# Fitting an antibody to a DUF4248 protein

How does an antibody grip a surface where aromatic rings sit beside acidic side chains and exposed backbone? Rings favor nonpolar company, while charges and backbone groups need polar partners once water is displaced. That is the problem posed by this DUF4248 domain-containing protein from Parabacteroides. The structures here are computed, not measured, so every effect on binding is a prediction.

Target: MKPTTYSMKELSAMYFPHSSIRSAGVQLKRWFVYNKPLMQALTDAGYYNGQKILTPKQVTLVFDYLGEP

Starting antibody Fv: VH: EVQLVESGGGLVQPGGSLRLSCAASGFTFSSYAMSWVRQAPGKGLEWVSLIRRSGSGTYYADSVKGRFTISRDNSKNTLYLQMNSLRAEDTAVYYCARIEVKRFVHRFDVWGQGTLVTVSS VL: DIQMTQSPSSLSASVGDRVTITCQASQDVYTLLNWYQQKPGKAPKLLIYDASKLHTGVPSRFSGSGSGTDFTFTISSLQPEDIATYYCQQTGFHTFTFGQGTKVEIK

Co-folded model of the target and the binder:
Amino acid sequence: MKPTTYSMKELSAMYFPHSSIRSAGVQLKRWFVYNKPLMQALTDAGYYNGQKILTPKQVTLVFDYLGEP
Amino acid sequence: EVQLVESGGGLVQPGGSLRLSCAASGFTFSSYAMSWVRQAPGKGLEWVSLIRRSGSGTYYADSVKGRFTISRDNSKNTLYLQMNSLRAEDTAVYYCARIEVKRFVHRFDVWGQGTLVTVSS
Amino acid sequence: DIQMTQSPSSLSASVGDRVTITCQASQDVYTLLNWYQQKPGKAPKLLIYDASKLHTGVPSRFSGSGSGTDFTFTISSLQPEDIATYYCQQTGFHTFTFGQGTKVEIK
């Protein structure tokens, strides 16, 4: 896996390819909230509610905790 | 062949400590999350702890939180469980398990043979 | 924490019978539920993941279904080698709780 930036929209579509754009976004954010250690790690890496584009470090954390899509 | 081998079990008095190890071979250890699962004699499976592939994410059952610490050394292909303040109810066979995580799904797909920890006066 | 309740705690059935075990989660776990087989003195073996997906090498007489809180595990035609204890496990949250187990015997 190669770290790169992804938007929340892009990540959501990768994890939920059969959902609408809006539903995919809601579902992914719900998974962030459910995984408290992931949310803490993202926050330590500068993540904030409403962030639209994730840094490569934040993307690597998402893939580490949730698995690659 | 994919293999997990636990070690470090034994007899310990209440309040004592033990460190369990799980040696991994036959796969890329750093690509998998890992877990400890225990089973008291004659009882069911109890999940104990899980660590993400990077080592940064750790999870604990309430029954062991604050007393047990999961860790890993990816350069040595080894998973650890440091068990402190041991109690009689911690007596169990301790299994390590490999976890494939993909798109939220966690498959505990490879298990070791287990190591027995007995906590007794 | 999520509680996982299996039913029944034990059962006896004849070779060839259809066997059904249920697992109920105290909260919605989506499809994130696994089933394991454990024979005496052995480590558990993964049979079913993601509620209904068959793990590699597992015979097709084993199946799973359900989502949310109610899950079913089925052996379509019980074989002598299926004597074991079966466990469900939720993996949908930051804990990974097992059910208490169901002991399956032949008779």
């Amino acid at each position: 896996m190669k770290p790169t930036t992804y938007s929340m929209k892009e990540l959501s579509a990768m994890y939920f390819p059969h959902s609408s754009i809006r539903s995919a976004g809601v579902q992914l954010k719900r998974w962030f909230v459910y995984n408290k250690p992931l949310m803490q790690a993202l926050t330590d890496a500068g993540y904030y509610n409403g962030q639209k584009i994730l840094t490569p470090k934040q993307v690597t954390l998402v893939f580490d905790y949730l698995g690659e899509p | 062949e994919v293999q997990l081998v636990e070690s470090g079990g034994g007899l310990v008095q209440p309040g004592g400590s033990l460190r369990l190890s799980c040696a991994a071979s036959g796969f890329t250890f750093s690509s998998y999350a890992m877990s400890w699962v225990r089973q008291a004699p004659g009882k069911g499976l109890e999940w104990v702890s899980l660590i993400r592939r990077s080592g940064s994410g750790t999870y604990y059952a309430d029954s062991v939180k604050g007393r047990f610490t999961i860790s890993r050394d990816n350069s040595k292909n080894t998973l650890y469980l440091q068990m402190n303040s041991l109690r009689a109810e911690d007596t169990a066979v301790y299994y390590c398990a490999r976890i494939e995580v993909k798109r939220f799904v966690h498959r505990f797909d490879v298990w070791g043979q287990g190591t027995l920890v007995t906590v007794s006066s | 924490d999520i509680q996982m309740t299996q039913s029944p705690s034990s059962l006896s059935a004849s070779v060839g019978d259809r066997v059904t075990i249920t697992c109920q989660a105290s909260q919605d776990v989506y499809t994130l539920l696994n089933w394991y087989q454990q024979k005496p003195g052995k480590a558990p073996k993964l049979l079913i993941y993601d509620a209904s997906k068959l793990h590699t090498g597992v015979p097709s007489r084993f199946s799973g279904s359900g989502s949310g809180t109610d899950f079913t595990f089925t052996i379509s035609s019980l074989q002598p080698e299926d004597i074991a204890t079966y466990y469900c496990q939720q993996t949908g949250f930051h804990t990974f709780t097992f059910g208490q187990g169901t002991k399956v015997e032949i008779k």

Numbering runs sequentially along each chain, not by an antibody scheme. Binder residues are marked VH or VL, and unmarked residues belong to the target.

At the start, CDR-H2 faces helical D64 and Y65, CDR-H3 reaches Y15, F16, W31 and the stretch from L66 onward, and VL meets W31 and Y34. Each candidate is built on the running best and compared with it.

## The aromatic patch and CDR-H2

Is the target predicted to be bound less tightly after VH S56E/F104Y and VL F93Y?

Result: Yes, less tightly. Originally, VH F104 nestles among Y15, F16, W31 and L66, VL F93 touches Y34, and VH S56 grazes D64 and Y65. The candidate cannot be placed reliably, so its contacts are unknown. A glutamate near D64 may be repelled, but no change is isolated.

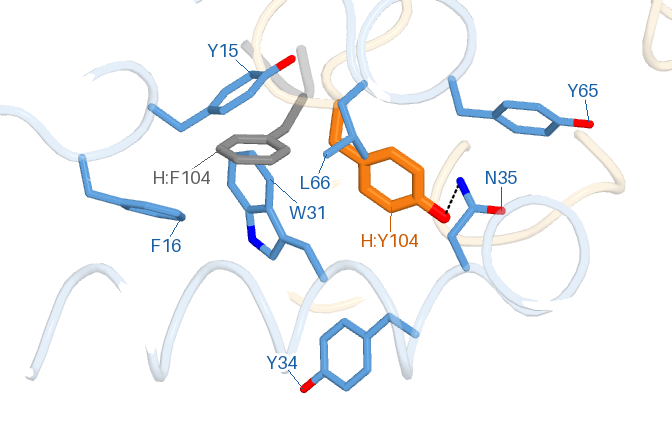
VH F104Y near Y15, F16, W31 and L66, with the old side chain gray, the new one orange and target residues blue. These views use one predicted model apiece and draw its polar contacts as dashes; the text counts only contacts that most of the models share.

Would ordering VH R52A/F104Y and VL F93L give a better binder?

Result: No, a predicted equivalent. VH A52 gives up arginine's contact and backbone hydrogen bond with Y65. VH Y104 keeps W31 and the backbone bond to L66 but leaves Y15 and F16. VL L93 still touches Y34, whose backbone gains a bond from VL H94. The start remains the running best.

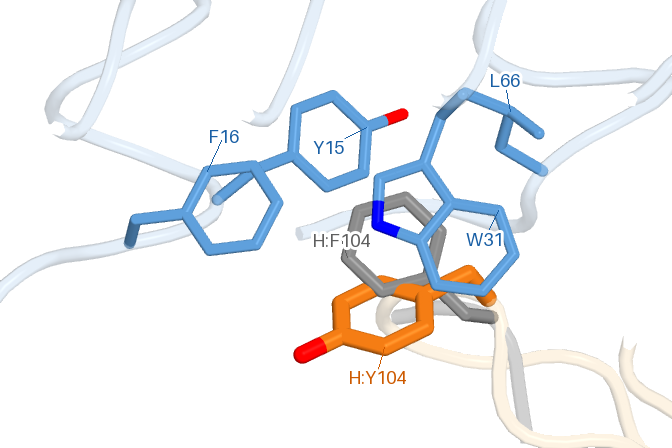
VH F104Y with Y15, F16, W31 and L66.

What is the expected effect of VH R52L on binding?

Result: It is expected to enhance binding greatly. Leucine lies against D64 and Y65 as arginine did, but without the hydrogen bond to the Y65 backbone. Plausibly, a compact nonpolar group covers this spot without the cost of stripping water from a charge. This becomes the running best.

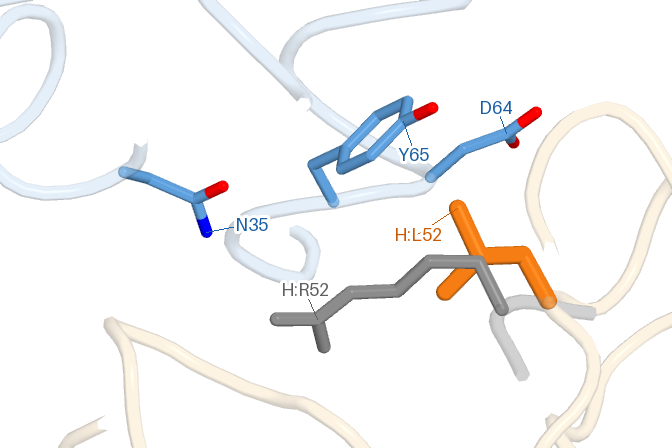
VH R52L beside D64 and Y65.

Would VH S54D/R103F and VL Y30R hurt how this binder sticks?

Result: Yes, they are predicted to hurt badly. VH D54 replaces a hydrogen bond to D64 with a neighboring negative charge. VH F103 touches only P69, losing arginine's backbone bonds to Y15, L66 and E68, while VL R30 keeps Y34 but loses W31. Repulsion and lost bonds could both contribute.

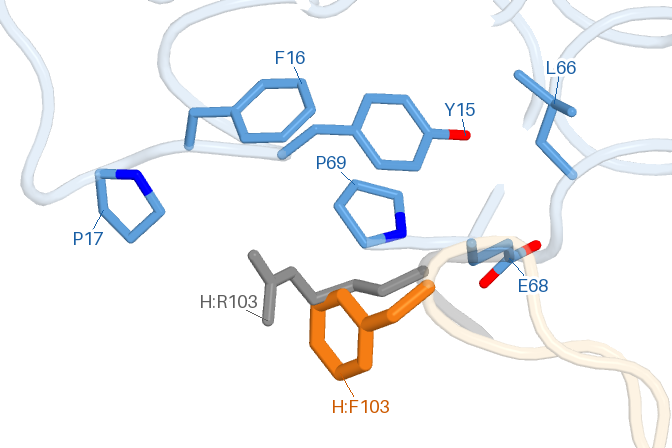
VH R103F with Y15, L66, E68 and P69.

Does the variant with VH Y59D and VL F93M/H94N outperform the running best?

Result: No, they are predicted to perform alike. VH Y59 rests against P37 and Y65, whereas aspartate only brushes P37. VL M93 and VL N94 preserve contact with Y34 and P37, respectively. This edge seems tolerant, and the changes are not kept.

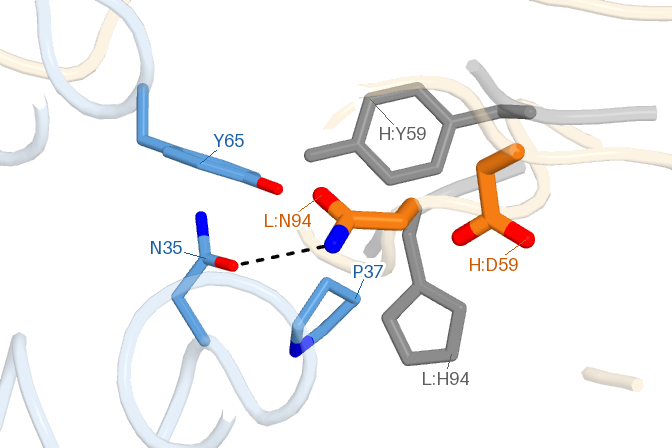
VL H94N and VH Y59D near P37 and Y65.

## CDR-H3 between W31 and G67

Should VH H106Y be avoided?

Result: Not necessarily; it is predicted to be neutral. Histidine hardly reaches Y65, while the longer tyrosine hydrogen-bonds to its backbone. Meanwhile VL F93 loses Y34, perhaps offsetting the gain. The running best stays.

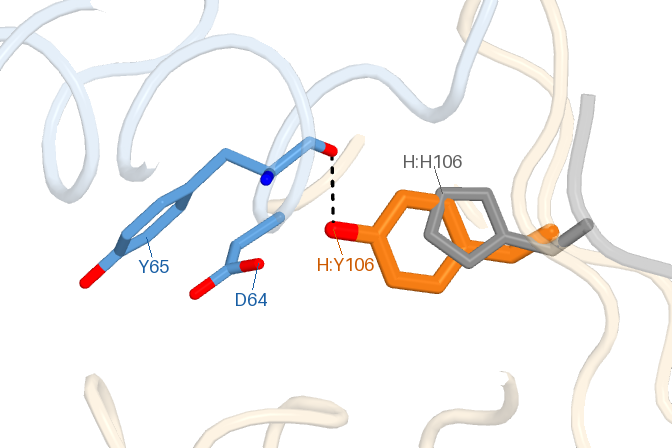
VH H106Y beside D64 and Y65.

Is the target predicted to be bound less tightly after VH F104N?

Result: No, about equally tightly. Asparagine gives up Y15 and F16 but retains W31 and L66, including the backbone bond. VH Y59 gains a hydrogen bond to Y65 and VH V101 a backbone bond to E68, while VL loses contacts with W31 and Y34. A ring seems dispensable here, though the change is not adopted.

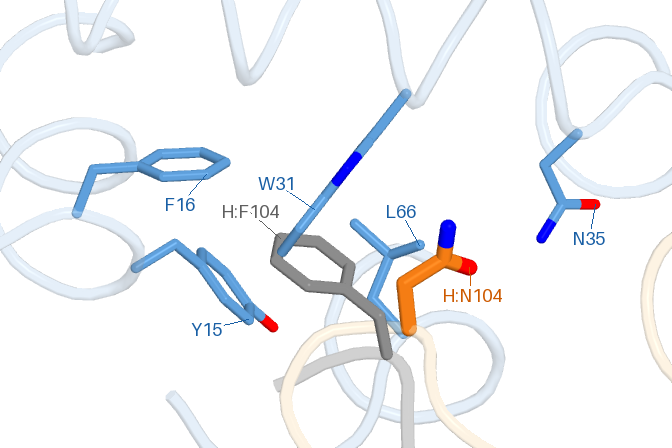
VH F104N with Y15, F16, W31, N35 and L66.

Would ordering VH V101I/F104N/H106Y give a better binder?

Result: Yes, a better binder is predicted. VH I101 covers L66 and G67 as valine did, with one more carbon. VH N104, in place of the ring, now hydrogen-bonds to N35, and VH Y106 bonds to the Y65 backbone. Those two changes are each neutral alone, so the gain may come from isoleucine or from the combination. All three enter the running best.

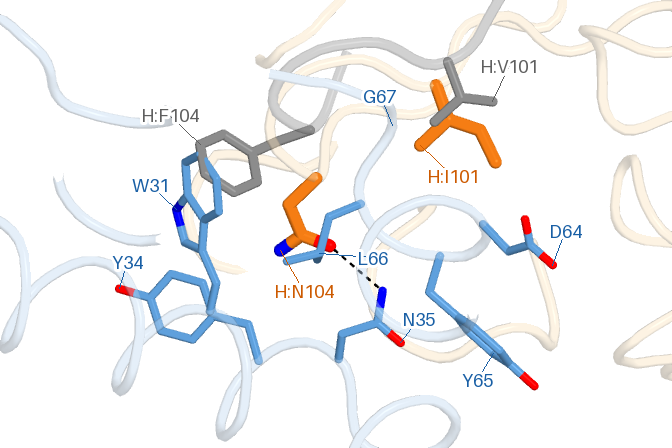
VH F104N/V101I near W31, N35, L66 and G67.

What is the expected effect of VH N104D on binding?

Result: It is expected to diminish binding sharply. Aspartate keeps the bonds to N35 and the L66 backbone but loses W31. Since it is nearly asparagine's shape, the likely problem is charge: this partly nonpolar site accepts neutral side chains but offers a carboxylate little compensation for lost water.

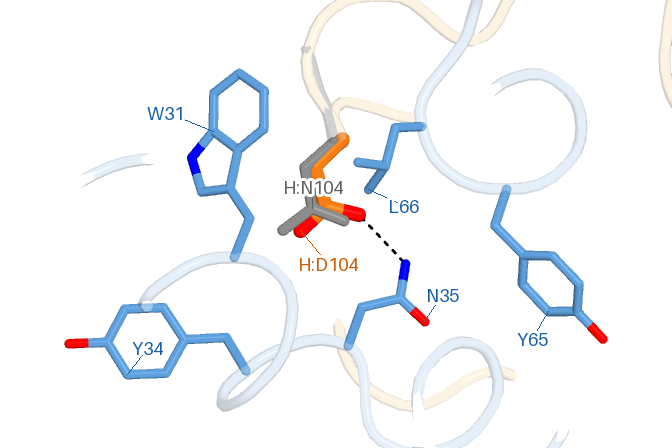
VH N104D with W31, N35 and L66.

## Around D64, Y65 and L66

Would VH G57N/Y59R/Y106K hurt how this binder sticks?

Result: Yes, a large loss is predicted. VH N57 bonds to Y65, which glycine only skims, but VH R59 and VH K106 both let go of that residue. VH S54 and VH S56 also lose their bonds to D64, and VH R103 its bond to Y15. One new contact apparently cannot repay such wide disruption.

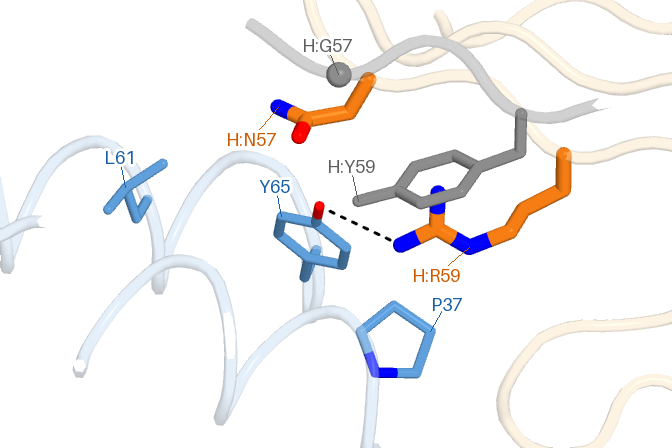
VH Y59R/G57N near P37, L61 and Y65.

Does the VH R53H/Y59W/R103M variant outperform the running best?

Result: No, it is predicted to underperform. VH H53 touches D64 but lacks arginine's salt bridges to D64 and E68. VH W59 keeps P37 and loses Y65. VH M103 preserves contact with Y15 and W31, yet cannot hydrogen-bond to the Y15 backbone. The lost polar pairings are plausible causes, though none is isolated.

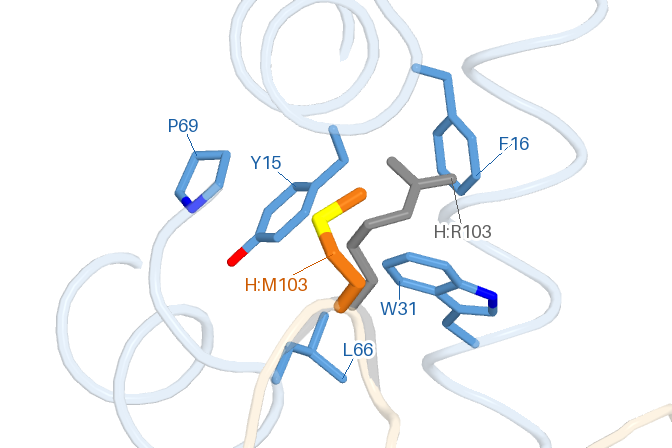
VH R103M with Y15, F16, W31 and L66.

Should VH I101F/Y106T and VL Y30W be avoided?

Result: Yes, predicted binding drops steeply. In the running best, VH I101 covers L66 and G67, VH Y106 bonds to the Y65 backbone, and VL Y30 meets Y34. The candidate yields no trustworthy arrangement. Larger rings might crowd the interface and threonine might fall short, but no contacts are available to confirm either idea.

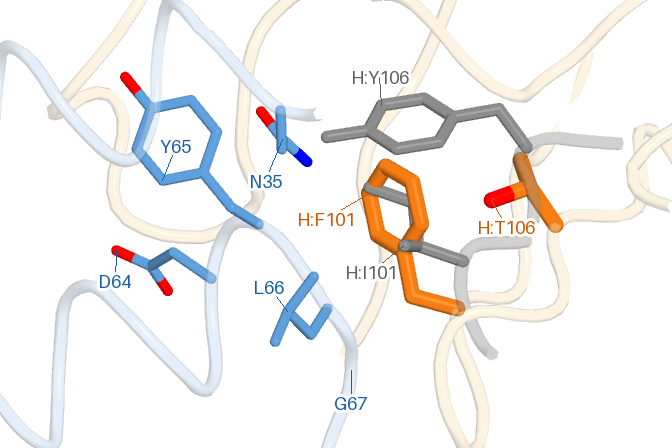
VH I101F/Y106T near Y65, L66 and G67.

Is the target predicted to be bound less tightly after VH L52N/R103I/Y106S?

Result: Yes, much less tightly. VH N52 leaves Y65 and scarcely meets D64, VH I103 loses Y15, and VH S106 no longer reaches the Y65 backbone. Bonds from VH S54 and VH S56 to D64, and from VH N104 to N35, vanish too. Both VH loops appear to loosen.

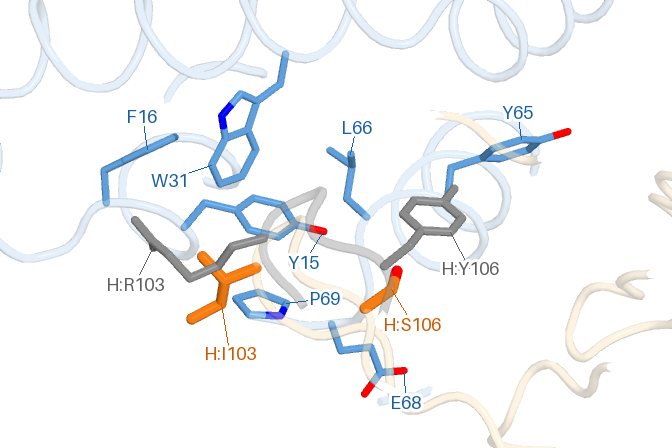
VH R103I/Y106S with Y15, W31, Y65 and L66.

## The VL loops and neighboring VH loops

Would ordering VL T95V give a better binder?

Result: No, an equivalent one is predicted. Neither threonine nor the similarly shaped valine makes lasting contact with the target. Neighboring VL H94 picks up Y65 without evident benefit, and the change is left behind.

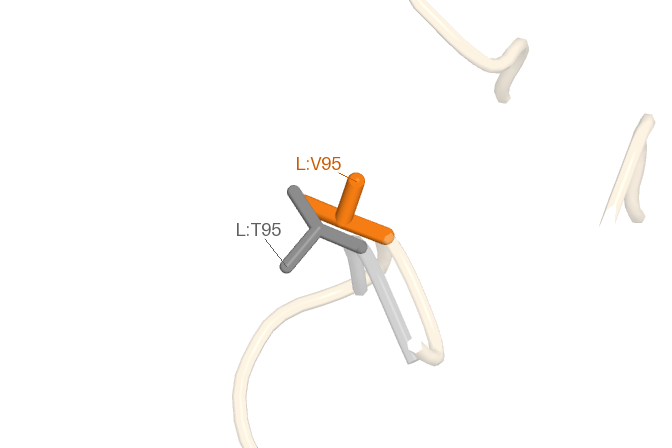
VL T95V, with no target residue close enough to be drawn.

What is the expected effect of VH Y106I on binding?

Result: It is expected to diminish binding. Isoleucine has neither tyrosine's reach nor its hydroxyl, and the bond to the Y65 backbone disappears. VH R103 also loses W31, and VH N104 its bond to N35. Although tyrosine is no better than histidine earlier, it may help position this version of the loop.

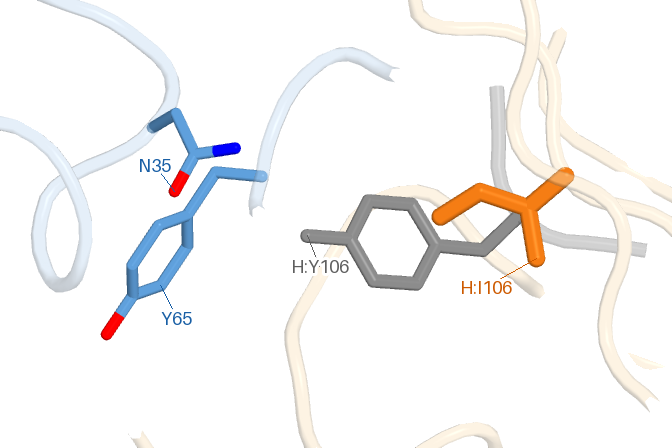
VH Y106I near N35 and Y65.

Would VH R103I hurt how this binder sticks?

Result: Yes, it is predicted to hurt greatly. Isoleucine retains W31 and the backbone bond to L66 but loses both the contact and the hydrogen bond with Y15. This single change suggests that arginine's length and polar tip matter, consistent with the setbacks in candidates carrying phenylalanine or methionine here.

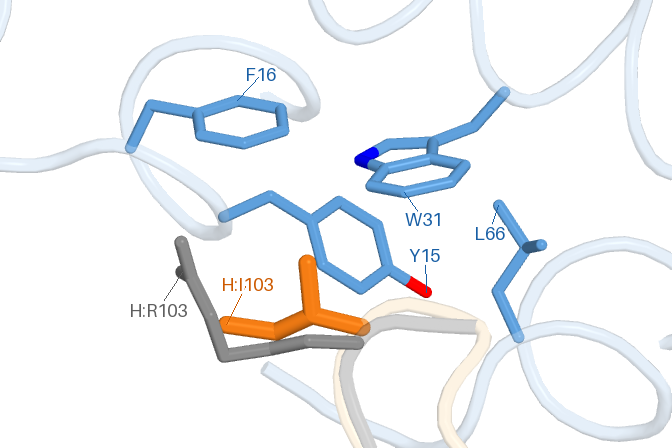
VH R103I with Y15, F16, W31 and L66.

Does the variant with VH F108L and VL L32Y/H94T outperform the running best?

Result: Yes, it is predicted to outperform. VL Y32 reaches Y34, where leucine has no stable contact. VL T94 touches P37 as histidine did, and VH position 108 stays off the target. The added aromatic contact is an appealing explanation, but credit belongs to the set, which becomes the running best.

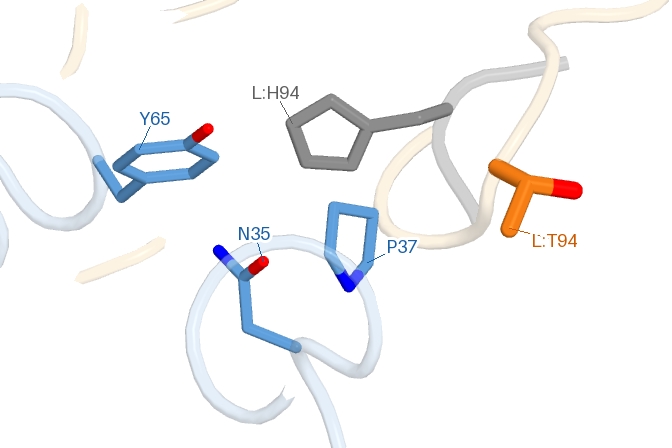
VL H94T near N35, P37 and Y65.

Should VH L52N/Y59P/N104F be avoided?

Result: Yes, predicted binding falls a long way. VH N52 keeps D64 but loses Y65, and VH P59 abandons both P37 and Y65. VH F104 spreads across W31, Y34, N35 and L66, but the hydrogen bonds from VH positions 104 and 106 to N35 are gone. Uncovering Y65 may contribute, and proline could distort the strand.

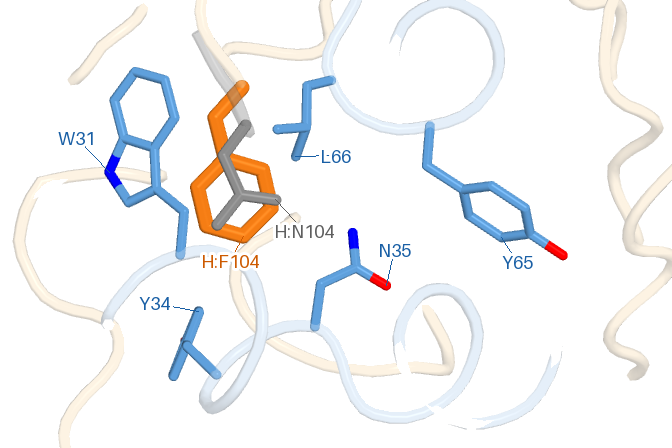
VH N104F with W31, Y34, N35 and L66.

## What this target wants

The best design overall carries VH R52L/V101I/F104N/H106Y/F108L and VL L32Y/H94T. It is predicted to bind far better than the start, with a confidently modelled interface.

Final design: VH: EVQLVESGGGLVQPGGSLRLSCAASGFTFSSYAMSWVRQAPGKGLEWVSLILRSGSGTYYADSVKGRFTISRDNSKNTLYLQMNSLRAEDTAVYYCARIEIKRNVYRLDVWGQGTLVTVSS VL: DIQMTQSPSSLSASVGDRVTITCQASQDVYTYLNWYQQKPGKAPKLLIYDASKLHTGVPSRFSGSGSGTDFTFTISSLQPEDIATYYCQQTGFTTFTFGQGTKVEIK

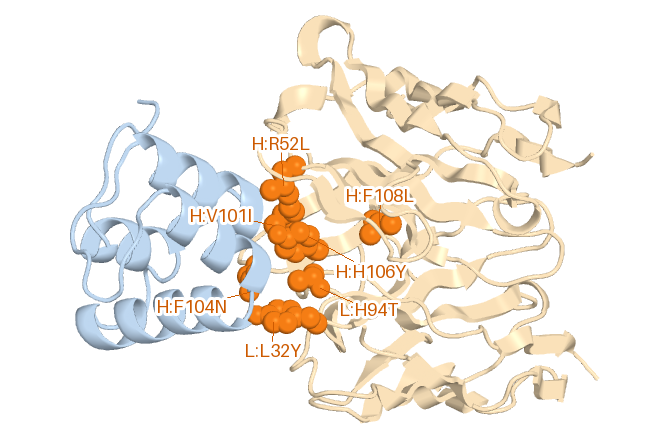
The final complex, with the target pale blue, the binder pale orange and side chains that differ from the start as orange spheres.

The predictions favor nonpolar cover combined with well-placed hydrogen bonds. The clearest preferences come from single changes: leucine at VH 52 against D64 and Y65, arginine at VH 103 reaching the Y15 backbone, and an uncharged residue at VH 104 beside W31 and L66. In the improved loop, VH 106 prefers tyrosine to isoleucine, probably for its bond to the Y65 backbone.

Evidence from combined changes supports VH R53 opposite D64 and E68, serines at VH 54 and 56 bonding to D64, and VH I101 over L66 and G67. Tyrosines at VL 30 and 32 meet Y34. VH Y59 spans P37 and Y65, though it appears replaceable in one combination, and VL 93 to 95 tolerate several substitutions.

The predictions argue against aspartate at VH 104, nonpolar replacements for VH R103 and, less certainly, acidic side chains beside D64 or combinations that strip several contacts from Y65.